Designing a minibinder against the cell division protein ZapA

The target is ZapA from a Rhodospirillales bacterium.

Target sequence: MAQVTVTINDRDYEIACDDGQENHLIKLSQFVDKRLRELTDVIGQVGDARLLVMASLLLADELSEVYTELDSAQNQQPTSSKSTSNFGLNSDDLDLFTSRIEKIVENLQQSKRKFS

Starting binder sequence: SNNSSPAEIRAALDRILVALEKLLSVAEEQGKRDLANFARRIYRVVEEAKVSPPGRRRLKARRRYYEIALAVLA

Predicted structure:
Amino acid sequence: MAQVTVTINDRDYEIACDDGQENHLIKLSQFVDKRLRELTDVIGQVGDARLLVMASLLLADELSEVYTELDSAQNQQPTSSKSTSNFGLNSDDLDLFTSRIEKIVENLQQSKRKFS
Amino acid sequence: SNNSSPAEIRAALDRILVALEKLLSVAEEQGKRDLANFARRIYRVVEEAKVSPPGRRRLKARRRYYEIALAVLA
Repeated sequence: MAQVTVTINDRDYEIACDDGQENHLIKLSQFVDKRLRELTDVIGQVGDARLLVMASLLLADELSEVYTELDSAQNQQPTSSKSTSNFGLNSDDLDLFTSRIEKIVENLQQSKRKFS
Repeated sequence: SNNSSPAEIRAALDRILVALEKLLSVAEEQGKRDLANFARRIYRVVEEAKVSPPGRRRLKARRRYYEIALAVLA
């Protein structure tokens, strides 16, 4: 049994691991840390806990997409990377984003206002 | 080979900008500083998407990031 120190978002964590897995965990932590830096570049500083939650959700979302692409490739469906060949955006996807923003606004306004 | 016209894309982007203006106003009113700052960052990316293909690609790549971050910050 070994222990390795990894650094994520400028904080150190000691993690127990099997002998020989130290470099693997360091590489994984560097991958996570790089994604956190990329996320901070996109969204700004939002606090350590929020940042980690967002990164976890984004990694989970990316993993879900990989499984979807893998399933499509095994079934030989032309769905992988098709979104990139279609100008990258369409109005339906953009309107879904609008709808999500509007729901957040509505929820914030209902939370503030206690009247009907 | 494409479904959405440039005019449809531009109109959809304008609708996002209007929604973001409402979000920013409410966030500032409620003192939600992180949410307001984030809404401003998204706003700039959407404006860039109206005028440049790199801006549109950036918005596409980041859209899910923005949706998740908005939900957490709200």

All structures here are predicted, and each effect on binding is judged from the computed score of the interface rather than measured.

The first variant of the binder, Asn2Gly + Ala12Gly + Arg41Lys, ranks level with the starting sequence, which remains the working design. Asn2, in the N-terminal loop, has little contact to lose. In helix 1, Gly12 gives up alanine's packing on target Ser91 and Leu94, and in helix 2, Lys41 loses arginine's hydrogen bonds to the backbone of target Asp41 and Val42. These contacts appear dispensable here.

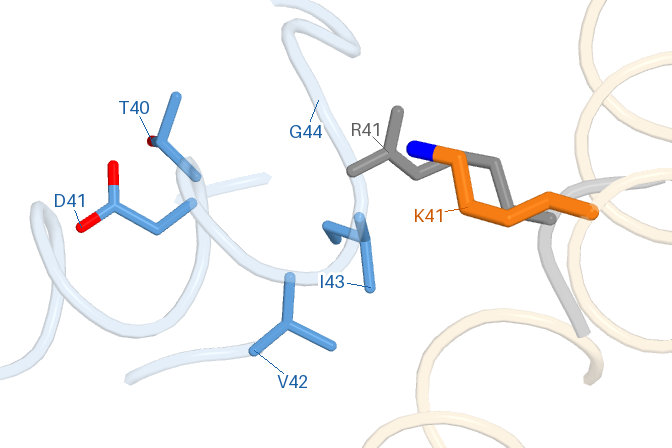
Arg41Lys beside target residues Thr40 to Gly44, with the old side chain gray, the new one orange and the target's residues blue. These views use one predicted model apiece and draw its polar contacts as dashes; some don't hold up in repeat predictions, and the text doesn't count them.

Ala12Gly + Arg15Glu + Ala74Ser is predicted to be harmless but is not adopted. Glu15 replaces a salt bridge to target Asp95 with a nearby like charge, an unfavorable exchange that the ranking does not reflect. Gly12 again loosens its packing, and the C-terminal residue only grazes target Ile104 and Leu108 in either form.

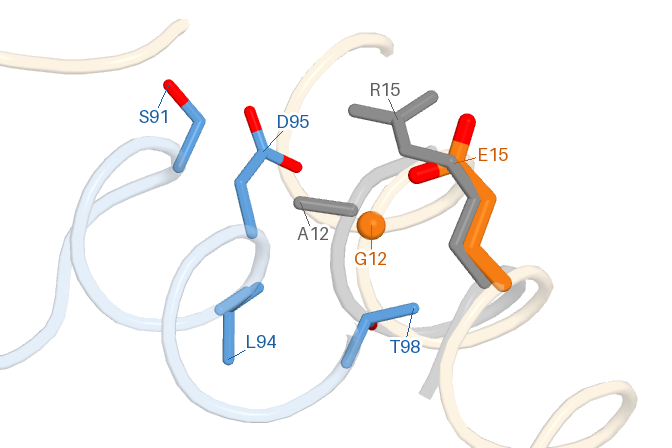
Ala12Gly and Arg15Glu with target Ser91, Leu94, Asp95 and Thr98.

Ile16Met + Val26Gln + Arg62Glu + Glu67Met ranks lower than the working design. In helix 1, Met16 adds a contact with target Ile101, but Gln26 loses valine's packing on target Leu108. In helix 3, Glu62 leaves target Val42, and Met67 trades a salt bridge with target Arg100 for contact with Leu94. Binder Ile42 and Arg63 also lose target Phe97, so disturbed hydrophobic packing may outweigh the gains.

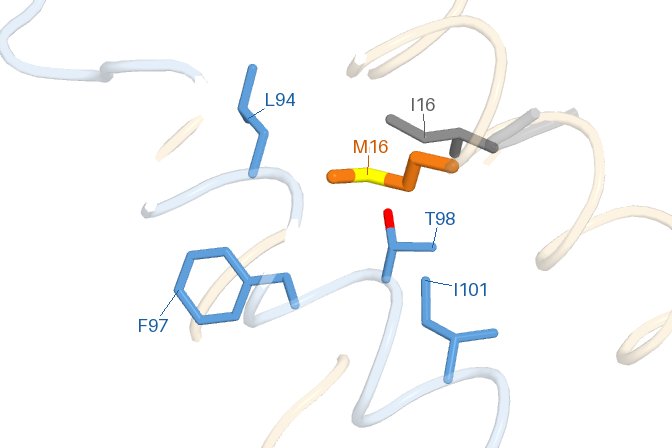
Ile16Met with target Leu94, Phe97, Thr98 and Ile101.

Asn2Leu + Lys32Arg + Arg62Ala + Tyr65Ala leaves the rank about unchanged and is set aside. Leu2 finds no lasting partner, Arg32 only brushes target Leu108, and Ala62 keeps the contact with target Val42. Ala65 sacrifices tyrosine's hydrogen bond to target Arg35 and its packing on Leu39 and Leu58, which suggests that the ring is not essential at this stage.

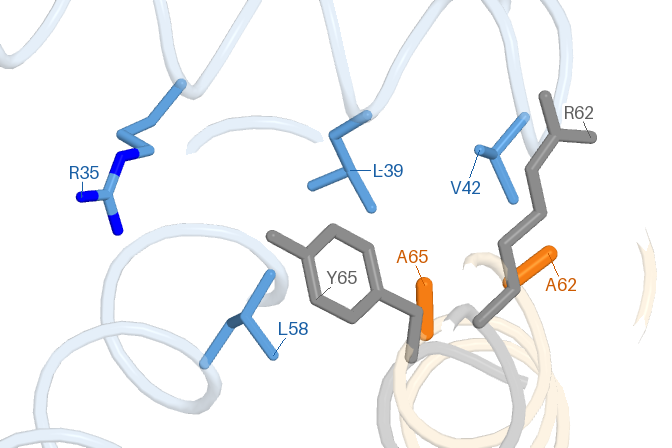
Tyr65Ala and Arg62Ala with target Arg35, Leu39, Val42 and Leu58.

Lys22Arg + Phe38Leu + Arg62Asn + Glu67Thr is superior by the score and becomes the working design. Arg22, Leu38 and Asn62 retain their predecessors' target partners, Val105, Ile43 and Val42 respectively. Thr67 still rests on target Arg100, though without the salt bridge or the Phe97 contact. New packing appears elsewhere, between binder Leu59, Arg64 and Tyr65 and target Leu89, Leu58 and Glu38. The smaller side chains may let helix 3 settle more closely, but no single mutation can be credited.

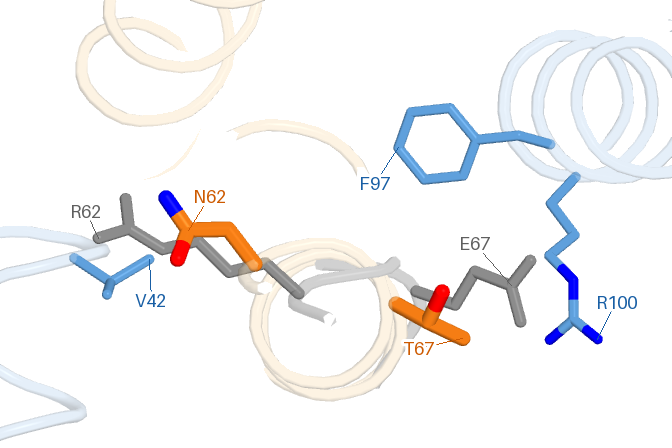
Glu67Thr and Arg62Asn with target Val42, Phe97 and Arg100.

Ile16Thr + Lys32Met + Arg63Met is predicted to strengthen binding, and all three mutations are carried forward. Thr16 gives up target Leu94, keeps Phe97 and gains a hydrogen bond to Thr98; threonine is branched like isoleucine but offers a hydroxyl. Met32 and Met63 preserve the contacts with target Leu108 and Phe97 while removing positive charges, which plausibly suits these nonpolar partners.

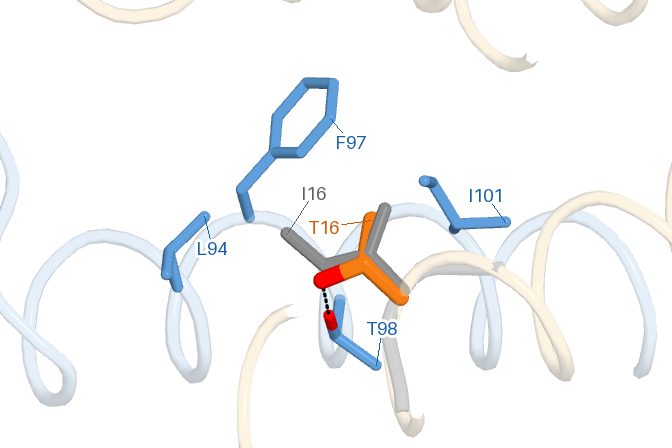
Ile16Thr with target Leu94, Phe97, Thr98 and Ile101.

Thr16Val + Asn62Leu + Tyr65Leu + Tyr66Ala ranks far below this new working design. Val16 regains target Leu94 but, lacking a hydroxyl, can hydrogen-bond to Thr98 only through its backbone. Leu62 stays on target Val42, whereas positions 65 and 66 both lose it. The hydrogen bond that Tyr65 now makes to target Glu38 also disappears. Removing two neighboring rings and these polar contacts together probably costs more than the aliphatic replacements return.

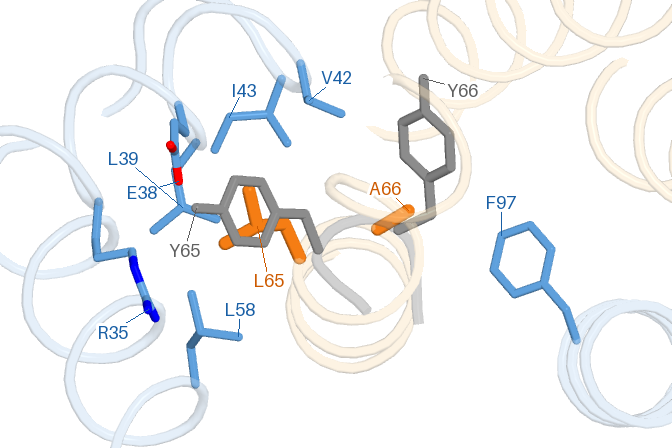
Tyr65Leu and Tyr66Ala with target Arg35, Glu38, Leu39, Val42, Ile43, Leu58 and Phe97.

Ala12Gly + Thr16Val + Asn37Asp + Tyr66Leu is predicted to be very harmful. Gly12 loosens its hold on target Ser91 and Leu94, Val16 loses the hydrogen bond to target Thr98, and position 37 stays clear of the target. Leu66 keeps both of tyrosine's partners, although binder Tyr65 slips off target Val42. As in the preceding variant, Thr16 and Tyr66 are replaced together, so either or both may matter.

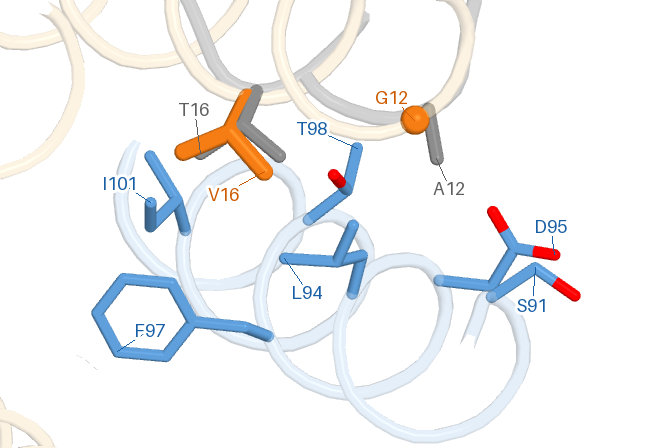
Thr16Val and Ala12Gly with target Ser91, Leu94, Asp95, Phe97, Thr98 and Ile101.

Leu20Phe + Leu23Pro + Tyr65Phe + Ala74Ile is far inferior by the score. The complex cannot be modelled reliably, so the new contacts are unknown. In the working design both leucines lie against target Ile101, Leu23 also meets Val105, and Ala74 meets Ile104. Proline within helix 1 is a likely cause, since it cannot donate a helical backbone hydrogen bond, though the three other mutations may contribute.

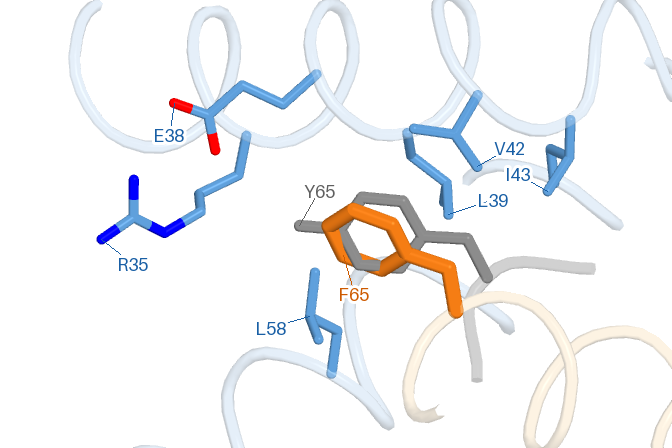
Tyr65Phe with target Arg35, Glu38, Leu39, Val42, Ile43 and Leu58.

Ala69Gly + Val72Ala + Leu73Ser is predicted to weaken binding greatly. The original residues, at the end of helix 3, all pack on target Met54 and between them cover Ile43, Val46 and Arg50. Of that packing, only Ala72 against Met54 remains firm. Shrinking all three probably leaves this largely hydrophobic patch underfilled, and glycine may also destabilize the helix.

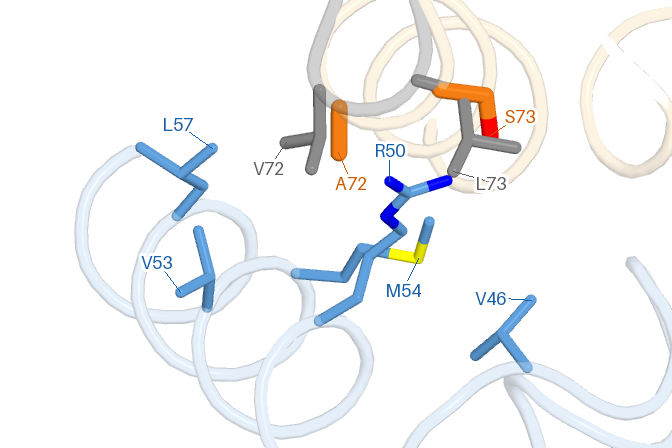
Val72Ala and Leu73Ser with target Val46, Arg50, Val53, Met54 and Leu57.

Ser4Ala + Asp34Gly + Tyr65Phe + Ala69Pro also ranks much lower. Three mutations remove polar contacts with the target: the hydrogen bonds from Ser4 to Ser91, the salt bridge from Asp34 to Arg50 and the hydrogen bond from Tyr65 to Glu38. Pro69 exchanges target Ile43 for Leu39 and may distort helix 3. These effects cannot be separated.

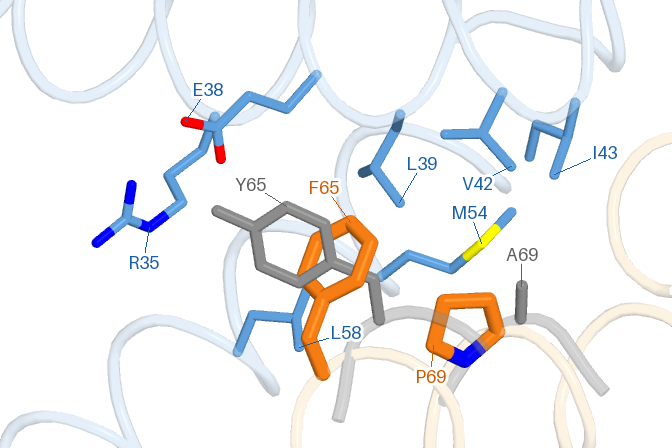
Tyr65Phe and Ala69Pro with target Arg35, Glu38, Leu39, Val42, Ile43, Met54 and Leu58.

For Glu8Arg + Thr16Ile + Leu70Arg + Leu73His, the rank falls sharply. The binder shifts on the target. Position 8 remains peripheral, and Ile16 trades the hydrogen bond to target Thr98 for packing on Leu94. Arg70 abandons target Phe97 and Ile104, while His73 loses target Val46 and Met54. Isoleucine was present at 16 from the start, so the two polar replacements facing hydrophobic surface are the likelier causes of so large a fall.

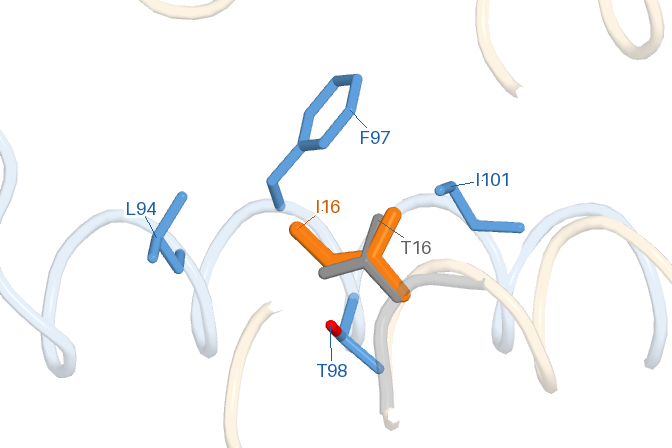
Thr16Ile, with the old binder laid onto the new pose, beside target Leu94, Phe97, Thr98 and Ile101.

Glu8Tyr + Glu29Ser + Lys60Glu + Leu70Phe is predicted to be neutral, and the working design stands. Tyr8 only skims target Ser91, and Ser29 forfeits the salt bridge to target Lys112. Glu60 adds a hydrogen bond to the backbone of target Leu89, while Phe70 keeps target Phe97 and Ile104 and reaches Ile101. Binder Asn3 takes over from Ser4 in bonding to target Ser91. Position 70 thus seems to accept a larger side chain that stays hydrophobic.

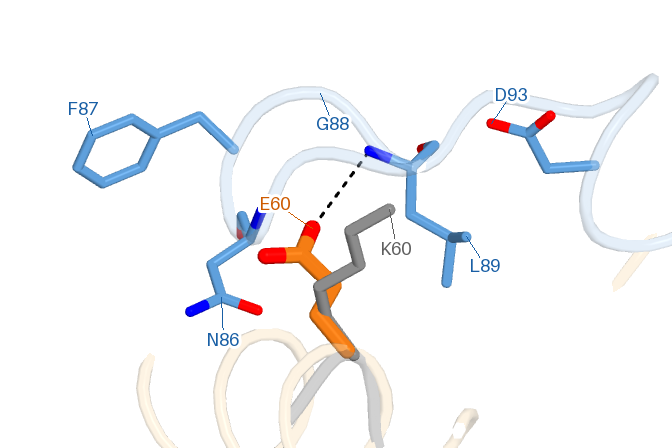
Lys60Glu with target Asn86, Phe87, Gly88, Leu89 and Asp93.

Ile9Leu + Glu29Lys + Ala69Ile is markedly inferior by the score. Leu9, in helix 1, keeps target Asn90 and adds Leu89. Lys29 loses the salt bridge to target Lys112; serine was tolerated there, but lysine could also repel. Ile69 moves from target Met54 to Leu39, and binder Asn62 and Arg64 lose packing contacts, suggesting that the bulkier residue unseats helix 3.

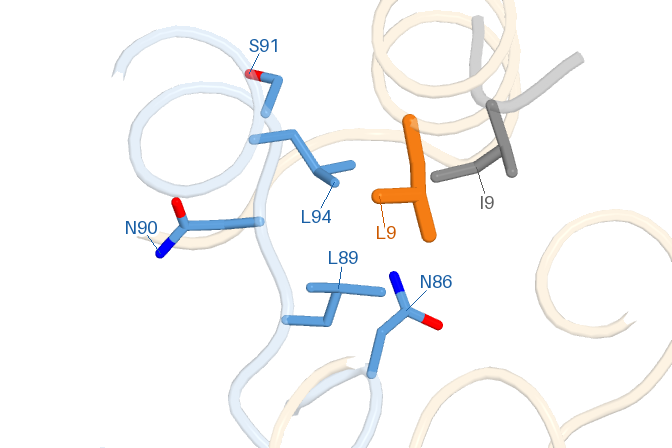
Ile9Leu with target Asn86, Leu89, Asn90, Ser91 and Leu94.

Arg22Lys + Leu59Phe + Tyr66Glu is predicted to weaken binding. Lys22 keeps target Val105, and Phe59, in helix 3, extends from target Leu89 to Leu94. Glu66, however, loses target Phe97, and the salt bridge between binder Asp34 and target Arg50 breaks. A carboxylate is probably a poor substitute for a ring between two nonpolar residues.

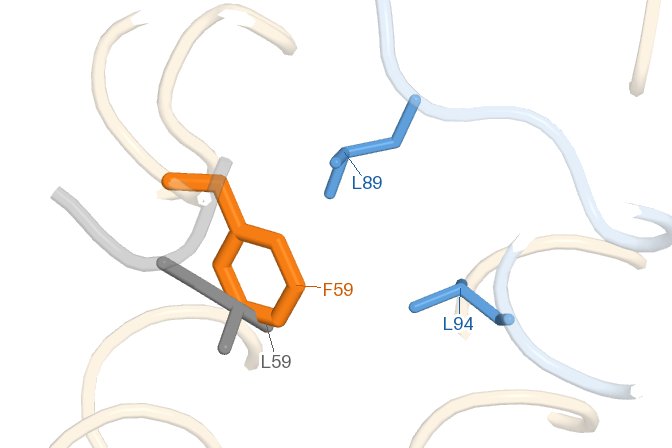
Leu59Phe, with the old binder laid onto the new pose, beside target Leu89 and Leu94.

Ala12Gly + Leu35Lys + Asn62Ala ranks far lower. Gly12 again loosens its packing, Ala62 loses target Val42, and Lys35, in helix 2, presses on target Ile104 and Leu108. Binder Leu59 and Leu70 lose target Leu89 and Phe97. Because Gly12 and Ala62 were each tolerated in earlier backgrounds, suspicion falls on a charge introduced against hydrophobic residues, although the combination may be responsible.

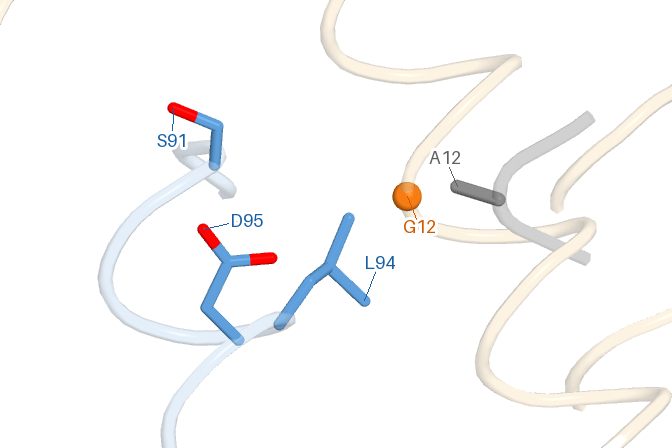
Ala12Gly with target Ser91, Leu94 and Asp95.

The best design overall therefore carries Ile16Thr + Lys22Arg + Lys32Met + Phe38Leu + Arg62Asn + Arg63Met + Glu67Thr. It ranks far above the starting binder, and its interface is predicted with confidence.

Final binder sequence: SNNSSPAEIRAALDRTLVALERLLSVAEEQGMRDLANLARRIYRVVEEAKVSPPGRRRLKANMRYYTIALAVLA

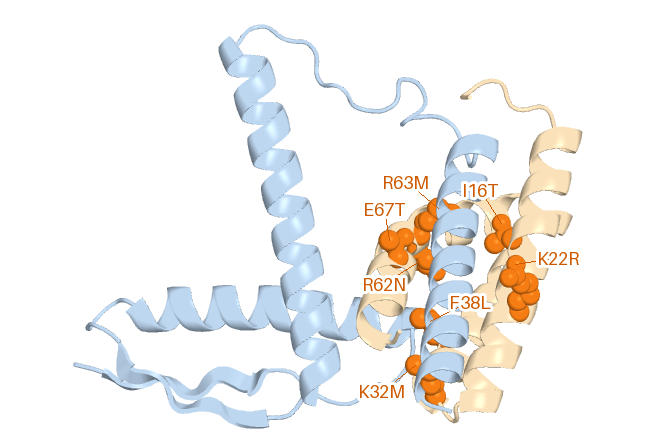
The whole final complex, with the target pale blue, the binder pale orange and the side chains that differ from the start as orange spheres.

The predictions favor a binder that covers two hydrophobic regions of ZapA with unbroken helices. Along target Leu94, Phe97, Ile101, Ile104, Val105 and Leu108, they favor leucines at binder positions 20 and 23, methionines at 32 and 63, and leucine or phenylalanine at 70, with Thr16 supplying a hydroxyl to target Thr98. Around target Leu39, Val42, Ile43, Val46 and Met54, they favor alanine at 69, aliphatic side chains at 72 and 73, and tyrosines at 65 and 66, the latter also reaching Phe97. Binder Asp34 pairs with target Arg50, while the salt bridges from binder positions 15, 29 and 67 appear expendable. Although no mutation was tested alone, the predictions argue against prolines within the helices, added bulk at 69, truncation of the side chains around target Met54, and charges at binder positions 35, 66 and 70.